Scientist: The binder covers a largely helical surface near the C-terminus of a Bacteroidota ferritin. Here are the sequences.

Target: MAKQKYTRLQTSLHPEIIDLLNQQVSKEAEASSIYLAMASWCEVNGFPRSAEFFYCHAVEERDHMMKIFRFLNENGARAFAPEVGKVQQDFKSLREVYEKTLEHEIEVTKSIFSIFQKARQEADYASENFLQWFVEEQLEEERLVHSILDMFQFMEGKDNPLALKLIDERIPLEDA

Starting binder, an 80-residue minibinder: SEEEAFAAEVAKYSLADIRKPLRALERYHPPHVARVAAQERAAGGRLPPARRRRNDGIMRHMEDFLVVLRRYLRVGLAQQ

Backbone model:
Amino acid sequence: MAKQKYTRLQTSLHPEIIDLLNQQVSKEAEASSIYLAMASWCEVNGFPRSAEFFYCHAVEERDHMMKIFRFLNENGARAFAPEVGKVQQDFKSLREVYEKTLEHEIEVTKSIFSIFQKARQEADYASENFLQWFVEEQLEEERLVHSILDMFQFMEGKDNPLALKLIDERIPLEDA
Amino acid sequence: SEEEAFAAEVAKYSLADIRKPLRALERYHPPHVARVAAQERAAGGRLPPARRRRNDGIMRHMEDFLVVLRRYLRVGLAQQ
């Protein structure tokens, strides 16, 4: 290994975990963009409380990205500013928006679990400890979206304008 | 007034638009109540706190929707 100057770039974090965490930075940034697109769709389609839910969620996903980004930079590694690709802009219904949200949250959860398992395998306990926050956060995120989808289920109101209005008016906003 | 604003809101919907979600919810509610009661009997009245909170949340949403949809129907019928 080439000798490094005396810098904060010397670390006990495992090199493969650093790479995976940088990939997770990109995934969290993508999540923020996905929710921003959903917010815009909800606004245009007359679901203002859902739009606010997704505006807030887009900010929260940005905060998740920042948490990983700072962890890398603060622990002798380097975080890289992510590129974000195209995200879905159009949806068939409000129900599809929330179904896609759950799908996305599950994919993020699986990605976090995969990094957690690798950190444990490589004895990168600092990264494992850091990721425990995300494990708990993802449980809360999935539960929240499940509770929203329950409302669609028991009203059978996918295309009914009153059912959709009433569901939108009951979307939880705080601590989303 | 709040009553006049609500009547104007109700007038935006057909009776069919009001009745459909209400009927679906009325079909859903009794078997869900039965399911929660069965869970409590199986647990000896000691459901885990997280399961109890989830059951309570679902019941609250259904009851809120029943109240509001029945109000929509009552006002909608009065507008006939």

What is that surface like?

Colleague: The target's M151, F154, M155, L162, L166 and I167 form a hydrophobic patch, bordered by D150, E156, N160, K165 and R170. The binder meets it mainly with helices 2 and 3. All structures and binding outcomes here are computed, not measured.

Scientist: What does Y28W do in the binder's helix 2?

Colleague: It is predicted to strengthen binding, and becomes the baseline. Like tyrosine, tryptophan rests against the target's Q153 and F154, and its broader ring probably covers them better.

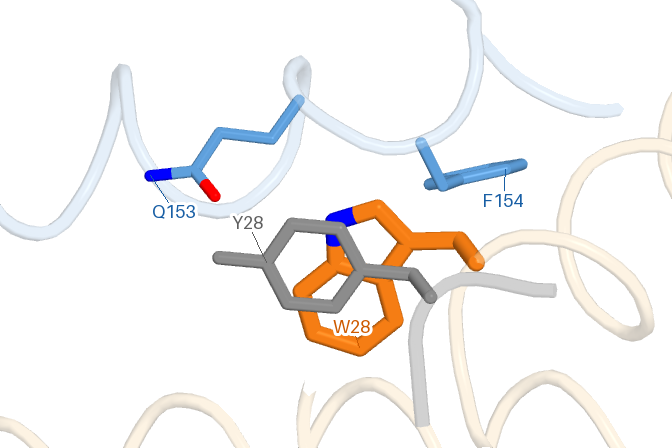
Y28W beside the target's Q153 and F154, with the old side chain gray, the new one orange and target residues blue. Only one of the repeated predictions is pictured each time, with dashes for its possible hydrogen bonds; a bond that most other predictions lack is treated as absent in the text.

Scientist: And K20E, in the same helix?

Colleague: This also strengthens predicted binding, so it carries forward. Lysine only grazes the target's N160, whereas glutamate forms a hydrogen bond with it, which plausibly explains the gain.

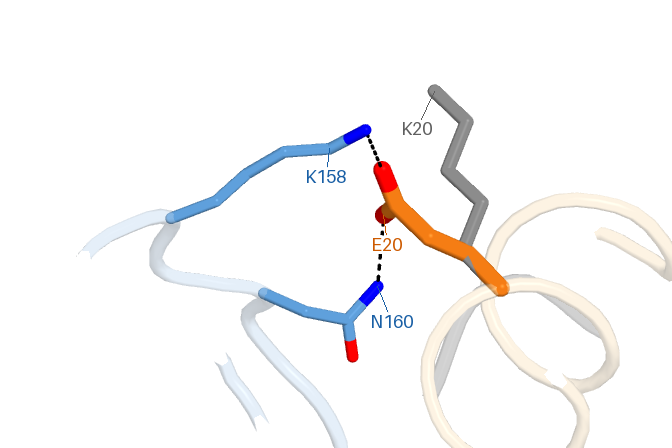
K20E with the target's K158 and N160.

Scientist: What about D17Q/L25V/I58G, across helices 2 and 3?

Colleague: Predicted binding weakens sharply. In the baseline, D17 makes a backbone hydrogen bond to the target's N160, L25 touches F154 and I58 touches D150. The mutant has no reliable pose to compare. Shrinking two hydrophobic side chains may be costly, but no single mutation can be blamed.

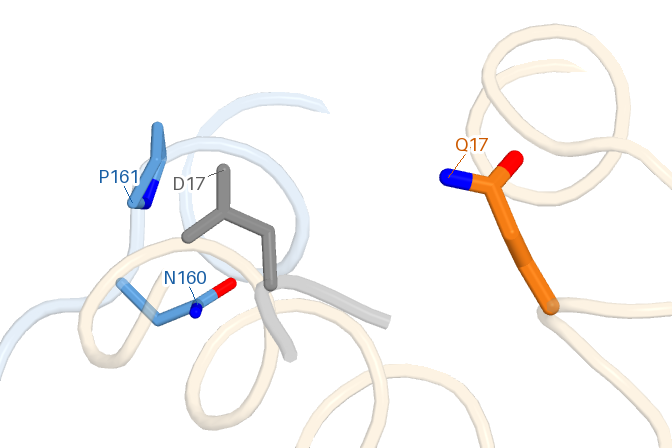
D17Q near the target's N160 and P161, with the mutant laid onto the earlier design's pose.

Scientist: How does R54V fare in helix 3?

Colleague: Predicted binding is essentially unchanged, and the baseline keeps arginine. Valine gives up the salt bridge to the target's D150 and hardly reaches it, so that bridge seems dispensable.

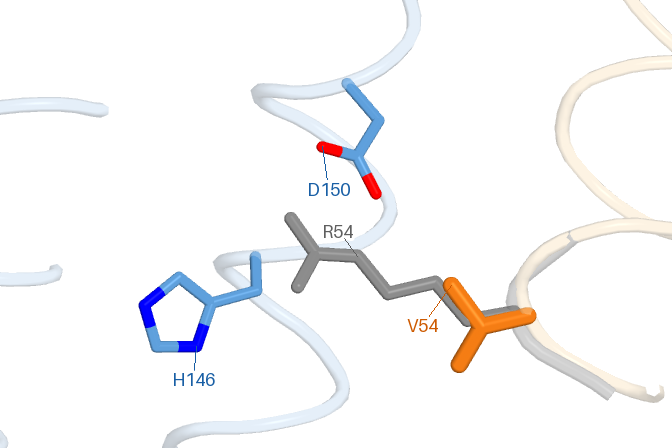
R54V with the target's H146 and D150.

Scientist: What happens with D17Q/A43T/H61D?

Colleague: The combination is predicted to strengthen binding, and all three mutations join the baseline. Q17 keeps the backbone hydrogen bond to the target's N160 and adds contact with P161. In helix 3, H61 touches only M151, while D61 also meets F154 and forms a salt bridge with R170. Position 43, in helix 2, has no lasting target contact either way. The new charge pair is an attractive explanation, but its share is not isolated.

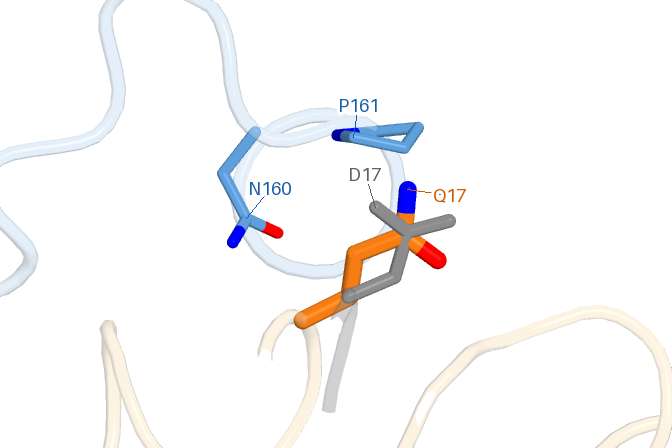
D17Q beside the target's N160 and P161.

Scientist: Suppose we then make Q17E?

Colleague: Predicted binding holds steady, and glutamine stays. Glutamate is similar in length and keeps both interactions with the target's N160 and P161, suggesting that charge matters little here.

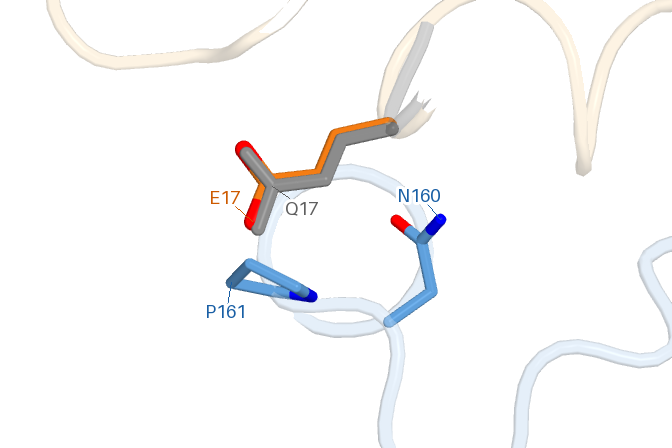
Q17E with the target's N160 and P161.

Scientist: And A24M/L25Y/I58L?

Colleague: This mutant is predicted to weaken binding greatly. Position 24 keeps the target's M155 but trades E156 for F154 and K158. Y25 loses leucine's contact with M155, and L58 touches M151 instead of F154. The binder's R27 also loses its salt bridge to E156. The new shapes may fit the patch poorly, though their effects cannot be separated.

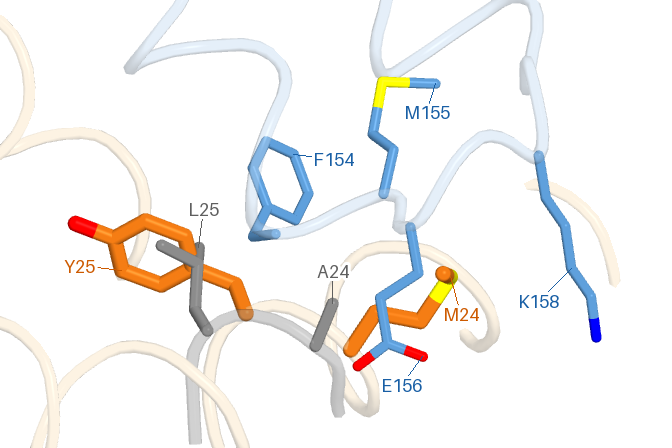
A24M and L25Y with the target's F154, M155, E156 and K158.

Scientist: What comes of R27Q/I58V/D64L?

Colleague: Weaker binding is predicted. Q27 gives up the salt bridge to the target's E156, and the shorter V58 no longer reaches F154. In helix 3, L64 still touches R170 but cannot pair with its charge as aspartate does. Any of these losses could contribute.

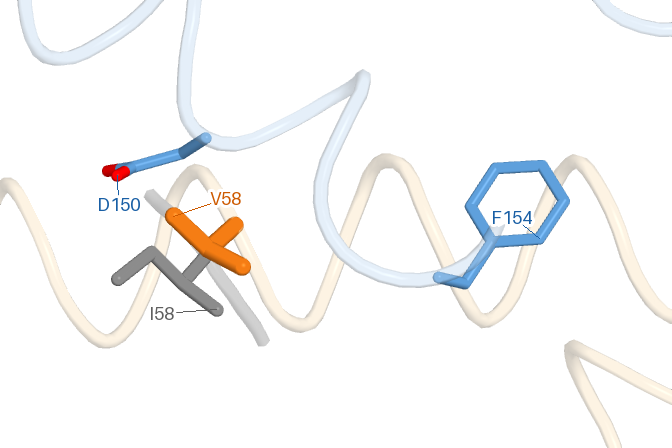
I58V with the target's D150 and F154.

Scientist: How about F65M in helix 3?

Colleague: It is predicted to weaken binding. Phenylalanine spans the target's M151, F154, M155, L166, I167 and R170. Methionine loses F154 and L166, and the binder's nearby D61 loses its salt bridge to R170. A broad, rigid ring apparently fills this spot better than a flexible chain.

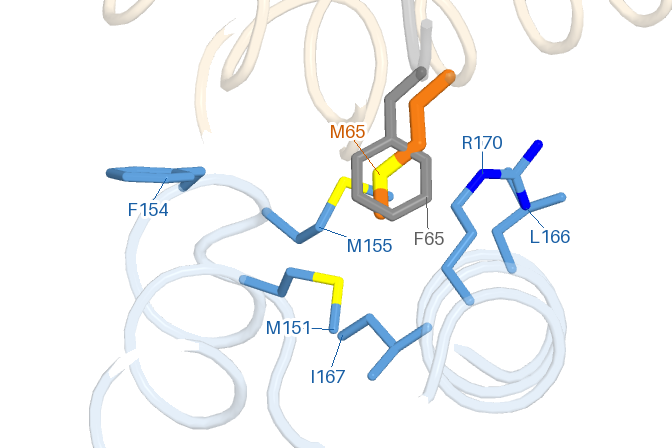
F65M among the target's M151, F154, M155, L166, I167 and R170.

Scientist: What does I58F do?

Colleague: Predicted binding weakens. Despite its size, phenylalanine keeps only the target's D150 and loses F154, as leucine and valine do in their mutants. That suggests isoleucine's particular branched shape matters more than bulk.

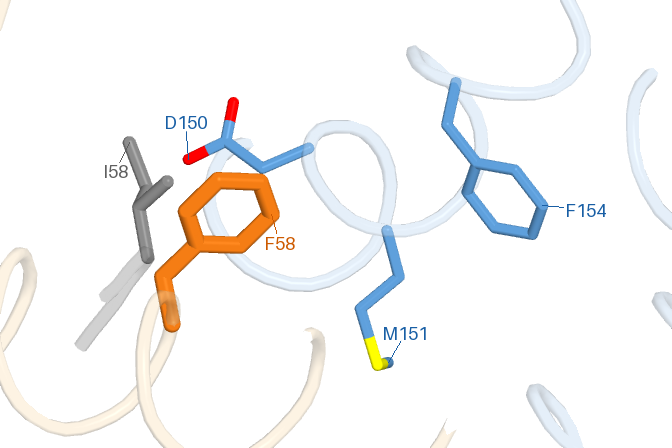
I58F with the target's D150, M151 and F154.

Scientist: And Q17S?

Colleague: Serine is predicted to weaken binding. The backbone hydrogen bond to the target's N160 survives, but contact with P161 goes, and the binder's P21 loses M155 and A163. Since glutamine and glutamate perform alike, side-chain reach may be what counts.

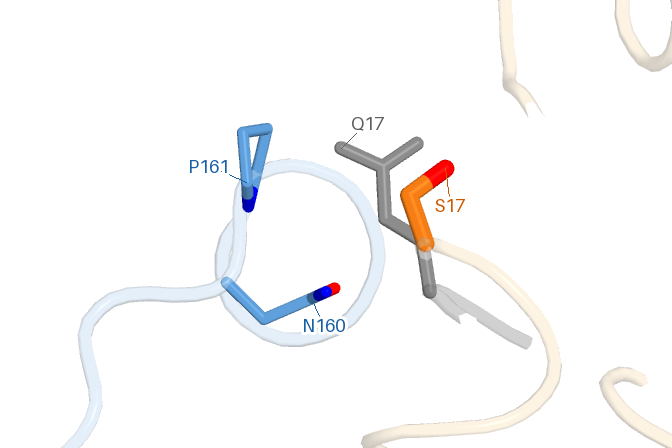
Q17S beside the target's N160 and P161.

Scientist: What is the outcome for R54P?

Colleague: A large drop in predicted binding. Proline touches the target's R143 in place of the D150 salt bridge, while the binder's W28 loses a hydrogen bond to E156 and D61 loses F154. Valine gives up the same bridge without penalty, so the likelier cause is proline distorting helix 3, as it lacks the backbone NH for helical hydrogen bonding.

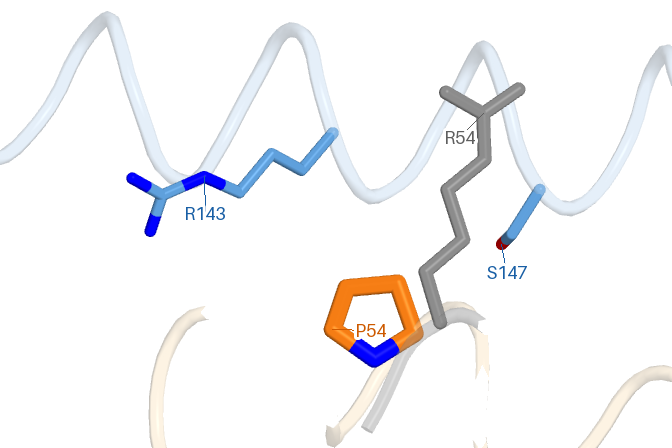
R54P near the target's R143 and S147, with the old binder laid onto the new pose.

Scientist: How does R60K compare, also in helix 3?

Colleague: Predicted binding stays about the same, and the mutation is not kept. Arginine just brushes the target's R170, while lysine puts its positive charge close to it. Neither offers an attractive pairing, which may be why the swap matters little.

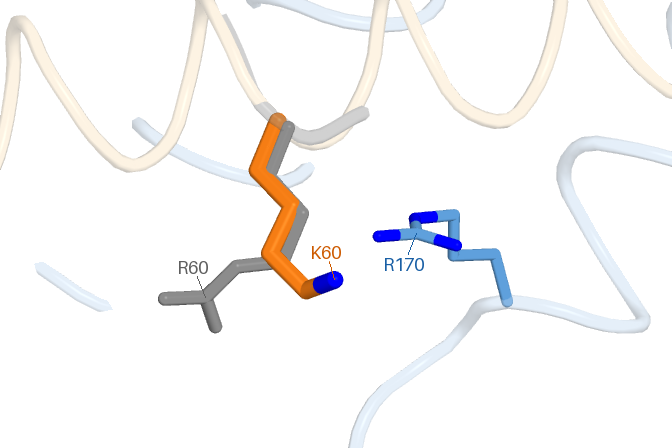
R60K with the target's R170.

Scientist: What about P21K in helix 2?

Colleague: It is predicted to weaken binding severely. Proline nestles against the target's M155, N160 and A163. Lysine keeps M155 and A163 and adds a hydrogen bond to the M155 backbone, but loses N160. The binder's Q17 also loses both N160 and P161. Compact proline probably lets this stretch sit close to the target's loop.

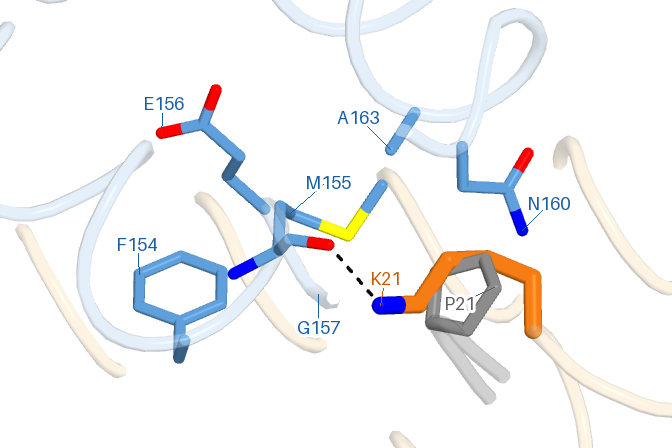
P21K with the target's F154, M155, E156, G157, N160 and A163.

Scientist: And D61G?

Colleague: Predicted binding falls steeply. Glycine gives up the target's M151, F154 and the R170 salt bridge, and the pose shifts. This supports an important role for D61, although glycine may also loosen the helix, so charge need not be the whole story.

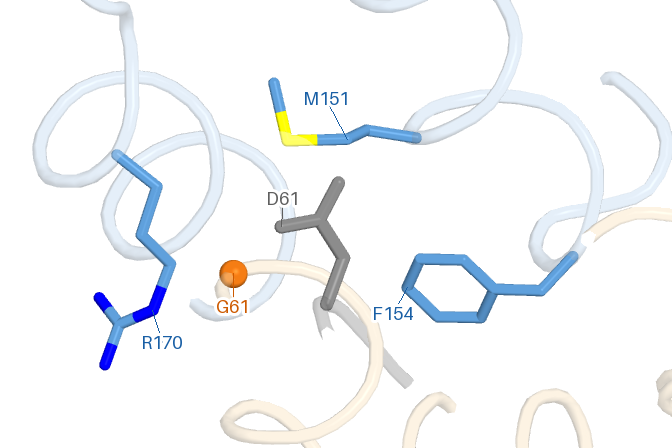
D61G with the target's M151, F154 and R170.

Scientist: What does L25F/R53Y/Y72W give?

Colleague: Much weaker predicted binding. F25 keeps the target's F154 but loses M155, just as Y25 does. In helix 3, Y53 removes a positive charge near R143 but makes no stable contact, and W72 adds K165 to tyrosine's contact with L162. The binder settles in a different pose, perhaps pushed by the larger rings, though no mutation is singled out.

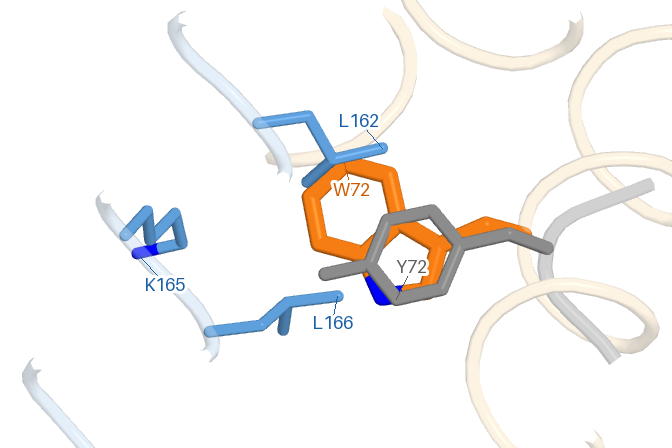
Y72W with the target's L162, K165 and L166.

Scientist: Which design is best overall?

Colleague: The one carrying D17Q/K20E/Y28W/A43T/H61D. It has a confidently modelled interface and is predicted to bind far more strongly than the start.

Its sequence is: SEEEAFAAEVAKYSLAQIREPLRALERWHPPHVARVAAQERATGGRLPPARRRRNDGIMRDMEDFLVVLRRYLRVGLAQQ

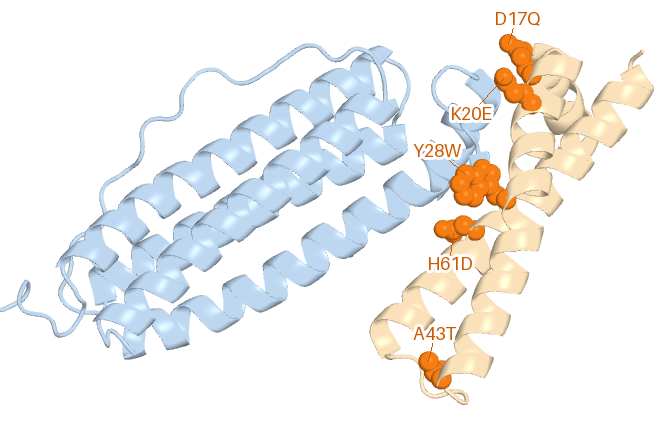
The final complex, with the target pale blue, the binder pale orange and side chains that differ from the start as orange spheres.

Scientist: So what does this target want from a binder?

Colleague: The predictions favor close-fitting coverage of its hydrophobic patch: a phenylalanine ring at binder position 65, isoleucine at 58 and tryptophan at 28, all against the target's F154. Leucine at 25 also seems to fit, though it changes only alongside other mutations. The binder's I18, V68, L69 and Y72 cover the region around L162 and L166, but none is tested alone.

Near the target's N160 and P161, the predictions favor compact proline at 21, a hydrogen-bond acceptor such as glutamate at 20, and the reach of glutamine or glutamate at 17. They favor aspartate at 61 facing R170 and, less certainly, D64 beside it and R27 facing E156. Positions 54 and 60 tolerate some change. They argue against proline at 54, glycine at 61, serine at 17, lysine at 21, and extra bulk that costs existing contacts with the target's F154 or M155.